Scientist: The site centers on a phenylalanine in a target strand, with a helix alongside. The target is the lactate utilization protein from Desulfobacula sp.: MEKKNLIQIMTEKAVAVGTIVHEISSVSDALQYAVDLNKEKNLKTLACPGLDSEDQDRLLDLCNSANLDLLEEPLRNQASSIDTSLTWVNYGIADTGTLMLASDSEEIRIATMLAKIHIAMLPVSKIRLDTGSIEAALNDILKKDSASYTAFITGPSRTADIERVLAIGVHGPVELHLLLIKDMQP

The starting design is a 70-residue minibinder: MKFLATLEGNGGVFITPDKEQIIKVDKKIIKEFFKLLKSILKKNGDEDATVIFKDPETGEEEERKIMDIN

Computed backbone of the complex, before any changes:
Amino acid sequence: MEKKNLIQIMTEKAVAVGTIVHEISSVSDALQYAVDLNKEKNLKTLACPGLDSEDQDRLLDLCNSANLDLLEEPLRNQASSIDTSLTWVNYGIADTGTLMLASDSEEIRIATMLAKIHIAMLPVSKIRLDTGSIEAALNDILKKDSASYTAFITGPSRTADIERVLAIGVHGPVELHLLLIKDMQP
Amino acid sequence: MKFLATLEGNGGVFITPDKEQIIKVDKKIIKEFFKLLKSILKKNGDEDATVIFKDPETGEEEERKIMDIN
């Protein structure tokens, strides 16, 4: 029986469901990736909810230099105009190529559901083998006494979700890019 | 515990109305998601938990026990 490492399994399964996967050395390289992707596809707008202030400032500089618009929050009134979003995700579920994103931020919910292209950053240390491996994480979310958004994302999506359930889920992104971040700190 | 859910061709959205928790699940993982949810509910003593499915076109609702979903 052949054993594969989690990165290999995650990559193969995510690619199989239509996700574009890259191993990226650092967050700085992921920021450049997002800028480069927008330029390559002649897209103009980027949303990056959930980045810390240093990474936001760096991304803003990169966007300004590339003549791209880094959208300011709140995103609610700009949702139809989000070309790409760049967000962290919390876990990868390798055996199905699934991303788990959990947040109490409406901005992250809007950016991941309504952007044309979603660029997901995942630390390699957060890849798990199977759905059972994230049971504790989901249980903790369900126990919270506050609003939250959780998404299990398995490849890109073109099917509209029901917007009349309190979620804004008309459709998911047409492209999903997964950036596996190998080195979170030098 | 009671969830409000809408299921379509690409997955489902699950909401806990009293907590405003939203869980969006792509169709390719939905069976595994229910397996996971059942496990959590059983461990927490919430085996009577239900989900209300809402038809997006008609607005019709159907309530089912989560433990009864395949």
């Amino acid at each position: 029986m052949e054993k594969k490492n989690l990165i290999q399994i995650m990559t193969e399964k995510a690619v199989a469901v239509g996700t574009i996967v890259h191993e990226i050395s650092s967050v700085s390289d992921a920021l450049q990736y997002a800028v480069d992707l927008n330029k390559e596809k002649n897209l103009k707008t980027l949303a990056c909810p959930g980045l810390d202030s240093e990474d936001q400032d760096r991304l803003l500089d990169l966007c300004n230099s590339a003549n791209l618009d880094l959208l300011e929050e709140p995103l609610r009134n700009q949702a139809s105009s989000i070309d790409t979003s760049l967000t962290w995700v919390n876990y990868g579920i390798a055996d199905t190529g699934t991303l788990m994103l959990a947040s109490d931020s409406e901005e992250i919910r809007i950016a991941t559901m309504l952007a044309k292209i979603h660029i997901a950053m995942l630390p390699v240390s957060k890849i798990r083998l199977d759905t059972g491996s994230i049971e504790a994480a989901l249980n903790d979310i369900l126990k919270k006494d506050s609003a939250s958004y959780t998404a299990f994302i398995t490849g890109p999506s073109r099917t509209a979700d029901i917007e009349r359930v309190l979620a804004i889920g008309v459709h998911g992104p047409v492209e999903l890019h997964l950036l596996l971040i190998k080195d979170m700190q030098p | 515990m009671k969830f409000l859910a809408t299921l379509e061709g690409n997955g489902g959205v699950f909401i806990t109305p009293d907590k405003e928790q939203i869980i969006k699940v792509d169709k390719k993982i939905i069976k595994e998601f229910f397996k996971l949810l059942k496990s959590i509910l059983k461990k927490n003593g919430d085996e009577d938990a239900t989900v209300i499915f809402k038809d997006p076109e008609t607005g019709e609702e159907e309530e089912r026990k989560i433990m009864d979903i395949n």

How do they meet?

Colleague: The binder's third strand pairs with the target strand from S148 to F152, while its first helix lies against the target helix carrying E135, L138 and L142. All structures and binding effects here are computed estimates, untested by experiment.

Scientist: Binder helix residue L36 rests against the target's I134, E135 and L138. How does L36N alter the interaction?

Colleague: It is predicted to be greatly diminished, so the starting sequence remains the working design. The variant has no reliably modeled binding position. Asparagine probably puts a polar amide where the target offers little to replace its hydrogen bonds with water.

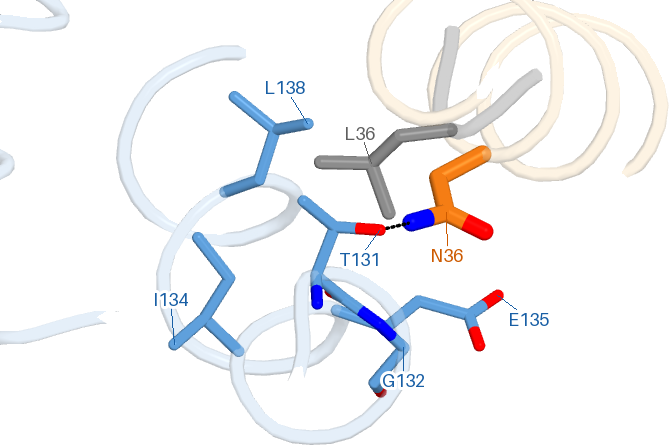
L36N near the target's I134, E135 and L138, with the old side chain gray, the new one orange and target residues blue. Each close-up shows one of several predicted models, with close polar atoms joined by dashes; the discussion ignores those that don't recur across predictions.

Scientist: Binder E20, in the pairing strand, touches the target's A147 and makes a backbone hydrogen bond with S148. Is E20G an improvement?

Colleague: Yes, a predicted improvement, and it becomes the working design. Glycine only grazes those residues, while binder D26 gains contact with target T154. Removing a charge or freeing the backbone may help the strand settle, though the contacts don't establish why.

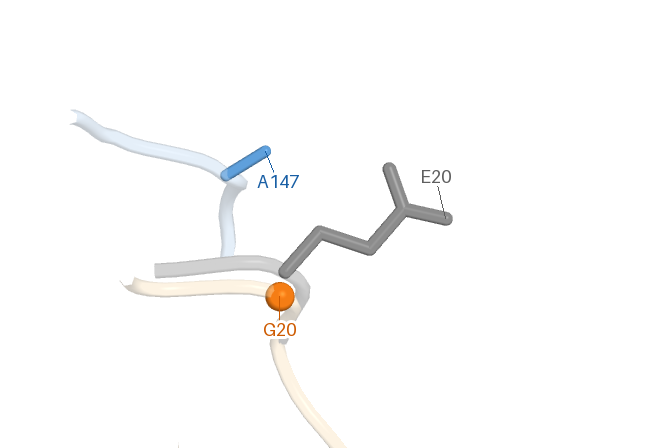
E20G beside the target's A147.

Scientist: Further along, binder K24 forms backbone hydrogen bonds with the target's T150 and F152 and touches A151. Is K24D likely to strengthen binding?

Colleague: No, it is expected to weaken it greatly, and we keep lysine. The binder shifts, and of those contacts only the F152 bond survives. Aspartate is a poor strand former, which could disrupt pairing even though the bonds belong to the backbone.

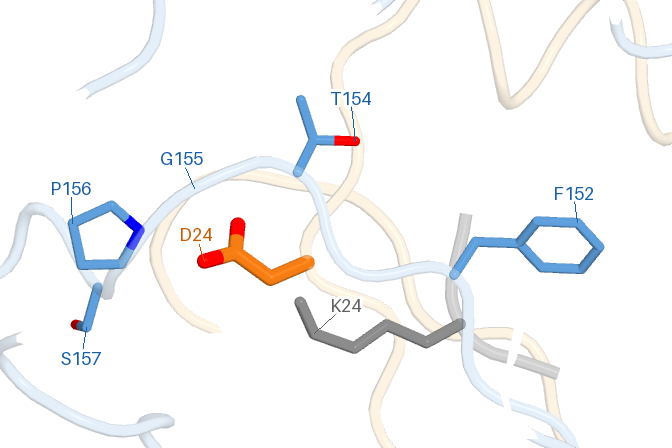
K24D near the target's F152 and T154, with the old binder overlaid on the new pose.

Scientist: Binder R64, in the fifth strand, has no lasting target contact. Tell me what R64T does to affinity.

Colleague: It leaves predicted affinity about the same and isn't adopted. Threonine makes no steady contact either, which probably explains the indifference, although binder G20 picks up a backbone bond to target S148.

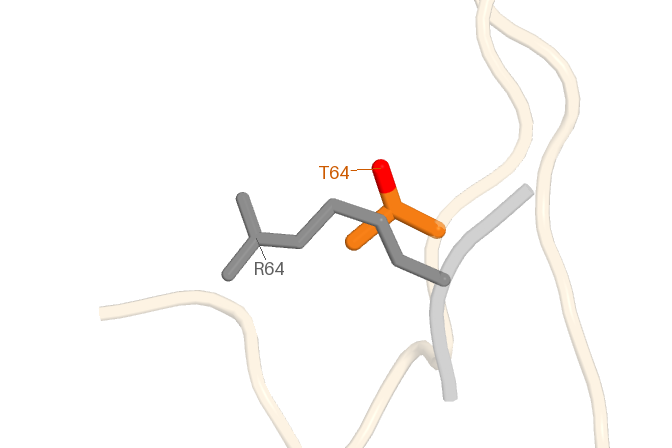
R64T, with no target residue close enough to draw.

Scientist: Binder Q21, in the pairing strand, hydrogen-bonds to the backbone of the target's I141 and K144. How does Q21M change the interaction?

Colleague: The modeled interaction is diminished, so glutamine stays. Methionine lies against I141 and L142 but makes neither bond, and binder K19 loses its own bond to K144. This spot at the end of the target helix seems to prefer glutamine's combination of shape and polarity.

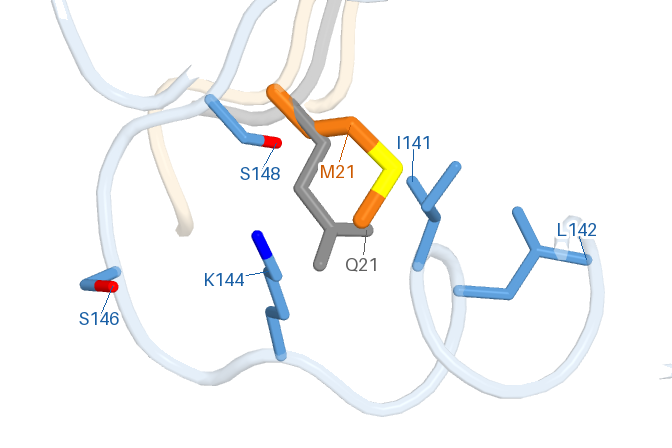
Q21M near the target's I141, L142 and K144.

Scientist: Binder G11, in the second strand, makes no regular contact with the target. Does G11S improve on the working design?

Colleague: Yes, it is predicted to, and it is carried forward alongside E20G. Serine makes no steady contact itself, but binder I15 now meets target V165, I22 meets L166, and G20 bonds to S148. Replacing flexible glycine may steady the sheet, an indirect effect.

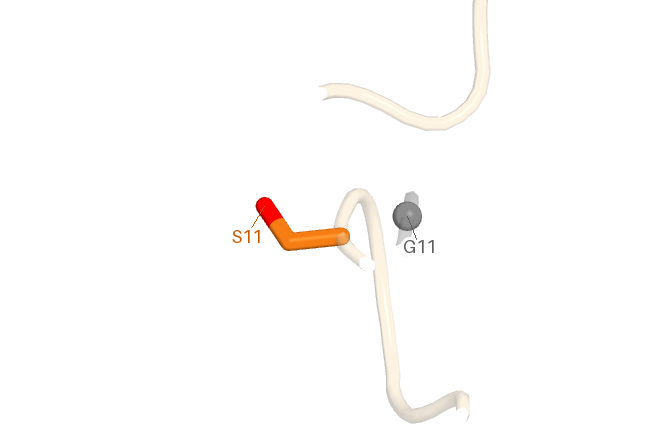
G11S, with no target residue within drawing range.

Scientist: Binder I23, midway along the pairing strand, sits against the target's T150 and F152. Would I23K bind more strongly?

Colleague: No, probably far more weakly, so it is discarded. The prediction yields no dependable arrangement of the complex. Isoleucine favors strands and covers the aromatic ring, whereas lysine would presumably bring a charge into a nonpolar contact.

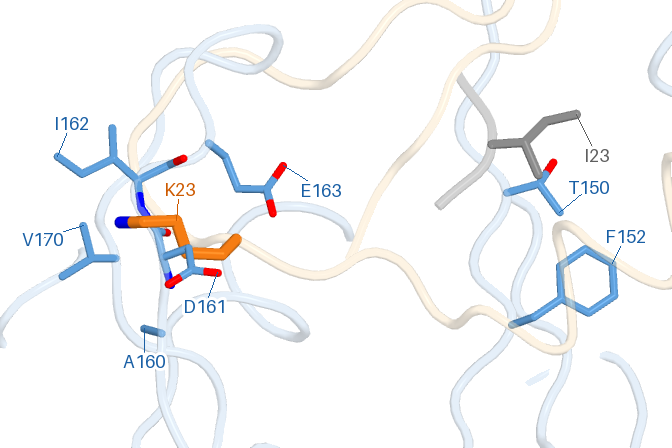
I23K near the target's T150, F152 and I162, with the variant overlaid on the earlier design's pose.

Scientist: In the working design, binder E8 on the first strand forms a salt bridge with target R164. What does E8Q do to affinity?

Colleague: Computed affinity is essentially unchanged, and E8 stays. Glutamine has no steady contact, and the touch between binder I15 and target V165 also goes. The bridge apparently adds little, perhaps because water competes for both charges.

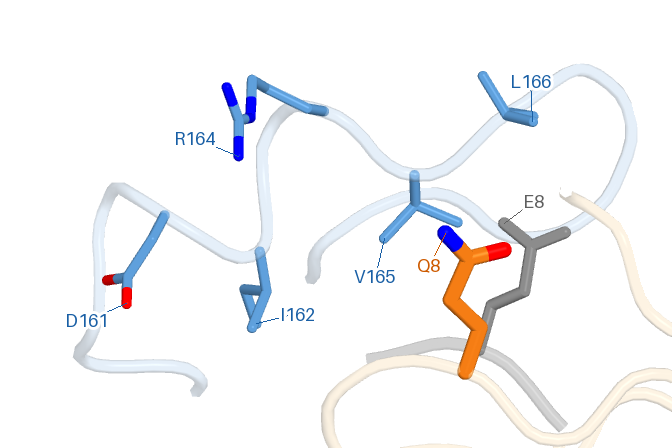
E8Q near the target's I162, R164 and V165.

Scientist: Binder V13, on the second strand, nestles against V165 and L166 in a target loop. How does V13I affect the interaction?

Colleague: It is greatly diminished in the prediction, so valine stays. Isoleucine holds neither contact, and binder E8, I15 and I22 also lose their links to that loop. One extra methylene may be too much for a snug fit.

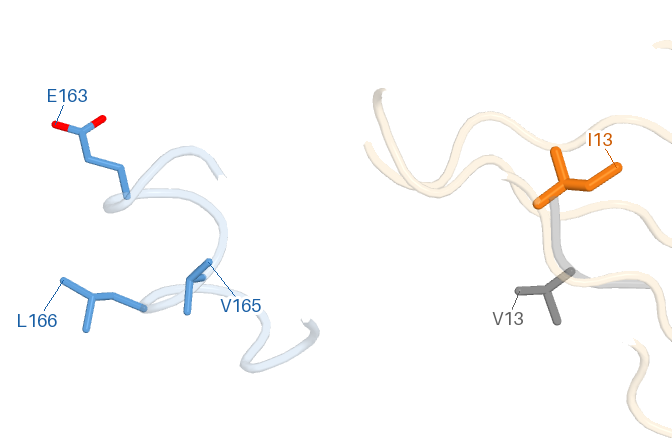
V13I near the target's E163, V165 and L166.

Scientist: Back to binder Q21, which now touches target L142 as well as bonding to I141 and K144. Is Q21Y an improvement?

Colleague: No, a large predicted step backward, and it is dropped. Tyrosine bonds to the backbone of all three, yet binder K19 loses its bonds to target L142 and A147. The ring may displace that neighboring binder loop, so extra bonds at one position can mislead.

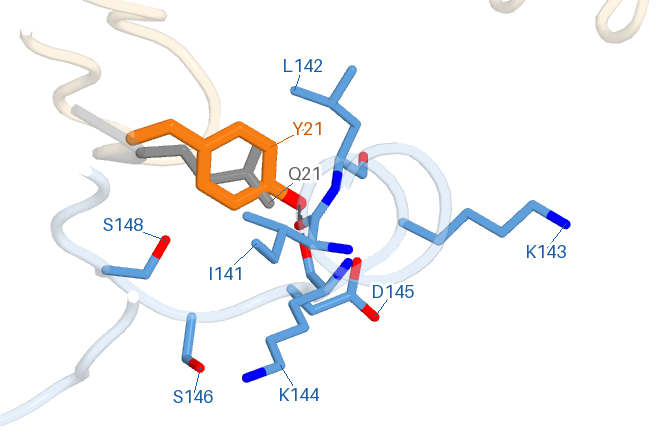
Q21Y near the target's I141, L142 and K144.

Scientist: At the far end of the pairing strand, binder D26 makes a backbone bond with target F152 and touches T154. Is D26H likely to strengthen binding?

Colleague: No, it probably weakens it, and we keep aspartate. Histidine preserves both contacts, but binder K28 loses its bond to the T154 backbone, and V13 and Q21 each lose a contact. Compact aspartate may better support the loop that follows.

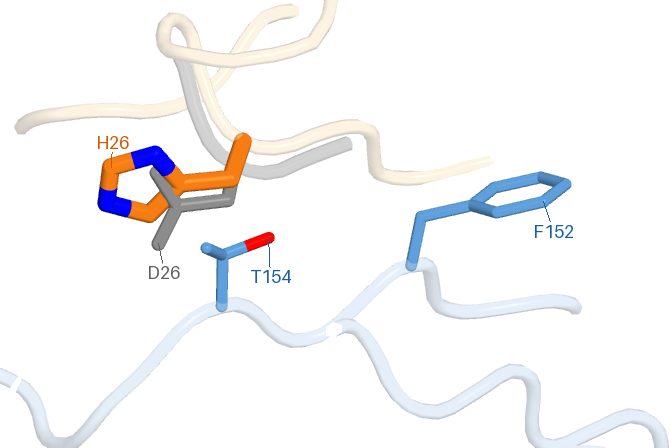
D26H beside the target's F152 and T154.

Scientist: Binder L36 currently lies against the target's T131, E135 and L138. Tell me what L36M does to affinity.

Colleague: The predicted affinity hardly moves, so leucine remains. Methionine additionally reaches I134 and F152, while binder E32 and K43 lose some contact with the target helix. Taken with the asparagine variant, this suggests the position needs a sizable hydrophobic side chain but allows different shapes.

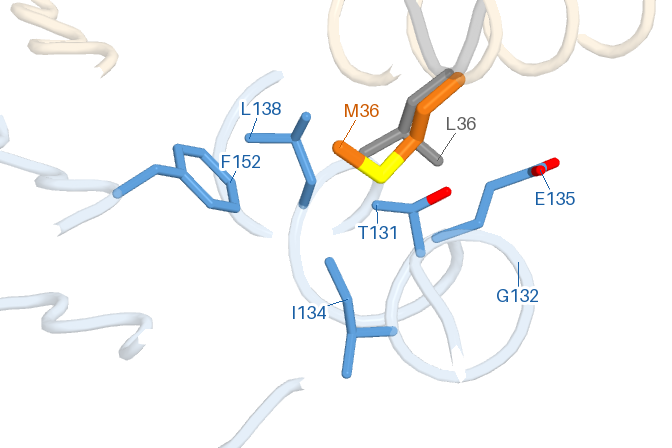
L36M among the target's T131, I134, E135, L138 and F152.

Scientist: One helical turn on, binder I40 contacts the target's E135, L138, N139 and L142. How does I40E alter the interaction?

Colleague: It is predicted to be sharply diminished, and isoleucine stays. Glutamate hydrogen-bonds to N139 but loses L142 and sits close to the negative E135. Repulsion and a partly buried charge probably outweigh the new bond.

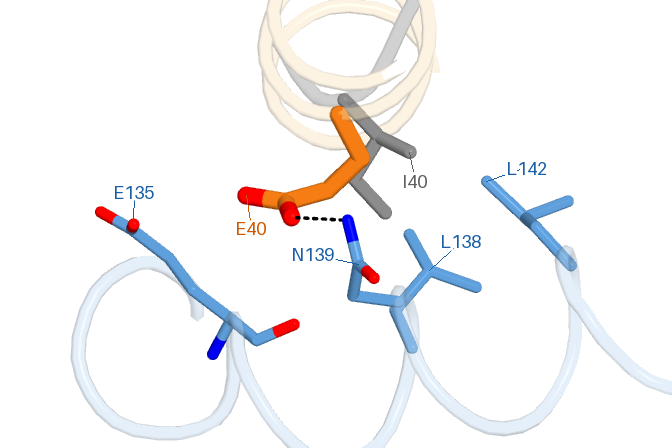
I40E among the target's E135, L138, N139 and L142.

Scientist: Consider binder Q21 again, with its bonds to target I141 and K144 and its contact with L142. Does Q21R improve on the working design?

Colleague: No, it is a predicted step backward and isn't kept. Arginine bonds to all three backbones, but binder K19 loses its bond to L142, and the bridge from binder E8 to target R164 breaks. As with tyrosine, a larger side chain seems to disturb its surroundings.

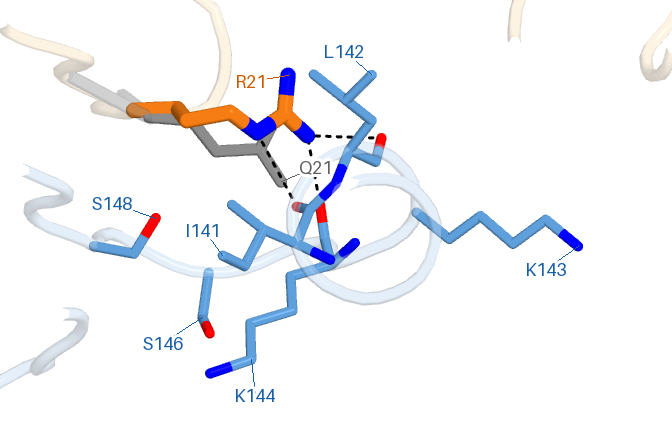
Q21R near the target's I141, L142 and K144.

Scientist: Binder F33, in the helix, leans on target F152. Is F33V likely to tighten binding?

Colleague: No, it likely loosens it, so phenylalanine remains. Valine still touches F152, but binder F3 loses target L142, and E8 and V13 lose contacts with the target loop. Smaller and less suited to helices, valine may change how the binder's helix and sheet fit together.

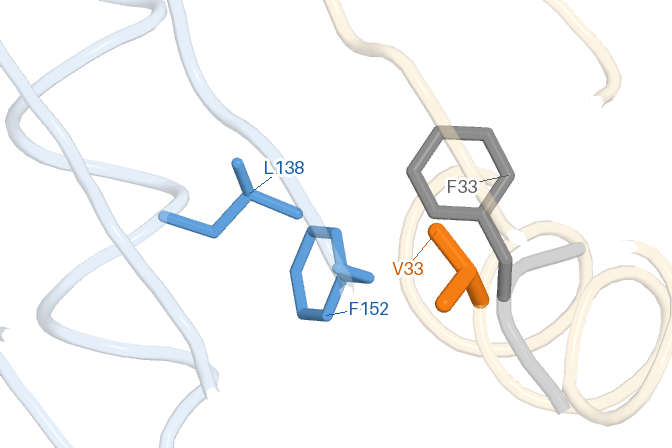
F33V near the target's L138 and F152.

Scientist: Binder Q21 still bonds to target I141 and K144 and touches L142. What does Q21L do to affinity?

Colleague: It lowers predicted affinity greatly and is rejected. No trustworthy bound arrangement emerges. Leucine's branched side chain cannot donate hydrogen bonds, and since larger donors also fare worse, both glutamine's size and its amide seem to matter.

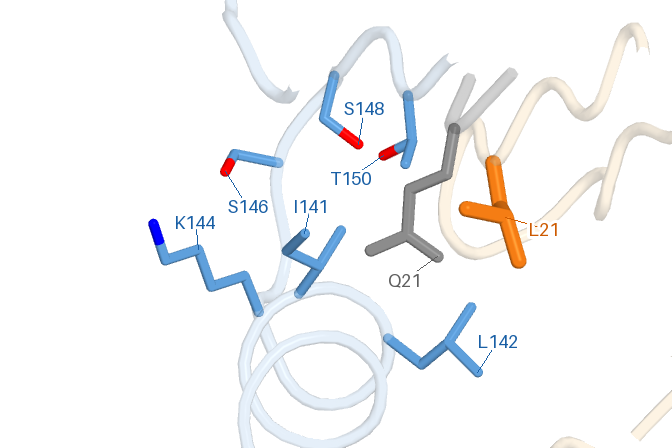
Q21L near the target's I141, L142 and K144, with the variant overlaid on the earlier design's pose.

Scientist: Which design is best overall?

Colleague: The one carrying E20G and G11S, which has a confidently modeled interface and is predicted to bind far better than the start: MKFLATLEGNSGVFITPDKGQIIKVDKKIIKEFFKLLKSILKKNGDEDATVIFKDPETGEEEERKIMDIN

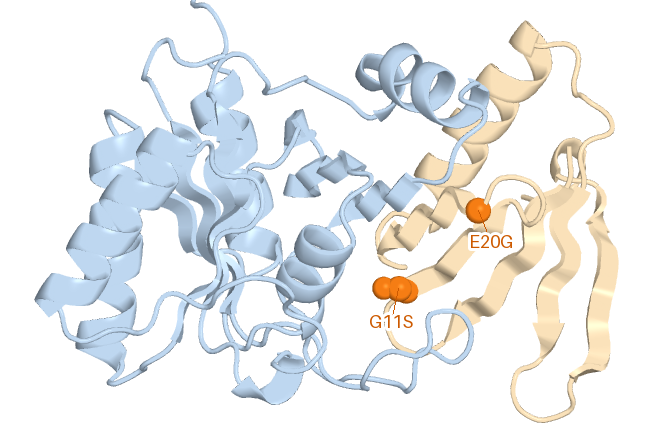
The final complex, with the target pale blue, the binder pale orange and the substituted side chains as orange spheres.

Scientist: So what does this target want from a binder?

Colleague: The predictions favor a strand paired with target S148 through F152, with isoleucine at binder position 23 covering F152, lysine over aspartate at 24, and aspartate over histidine at 26. Glutamine at 21 suits the backbone of target I141 and K144. The binder helix should supply hydrophobic side chains: phenylalanine at 33, leucine or methionine at 36, and isoleucine at 40. Valine at 13 fits the target's V165 and L166, while glycine at 20 and serine at 11 seem to help indirectly.

The predictions argue against polar or charged groups on the nonpolar surface around target L138 and F152, negative charge at binder position 40 beside target E135, and extra bulk at binder positions 13 and 21, even where it adds hydrogen bonds.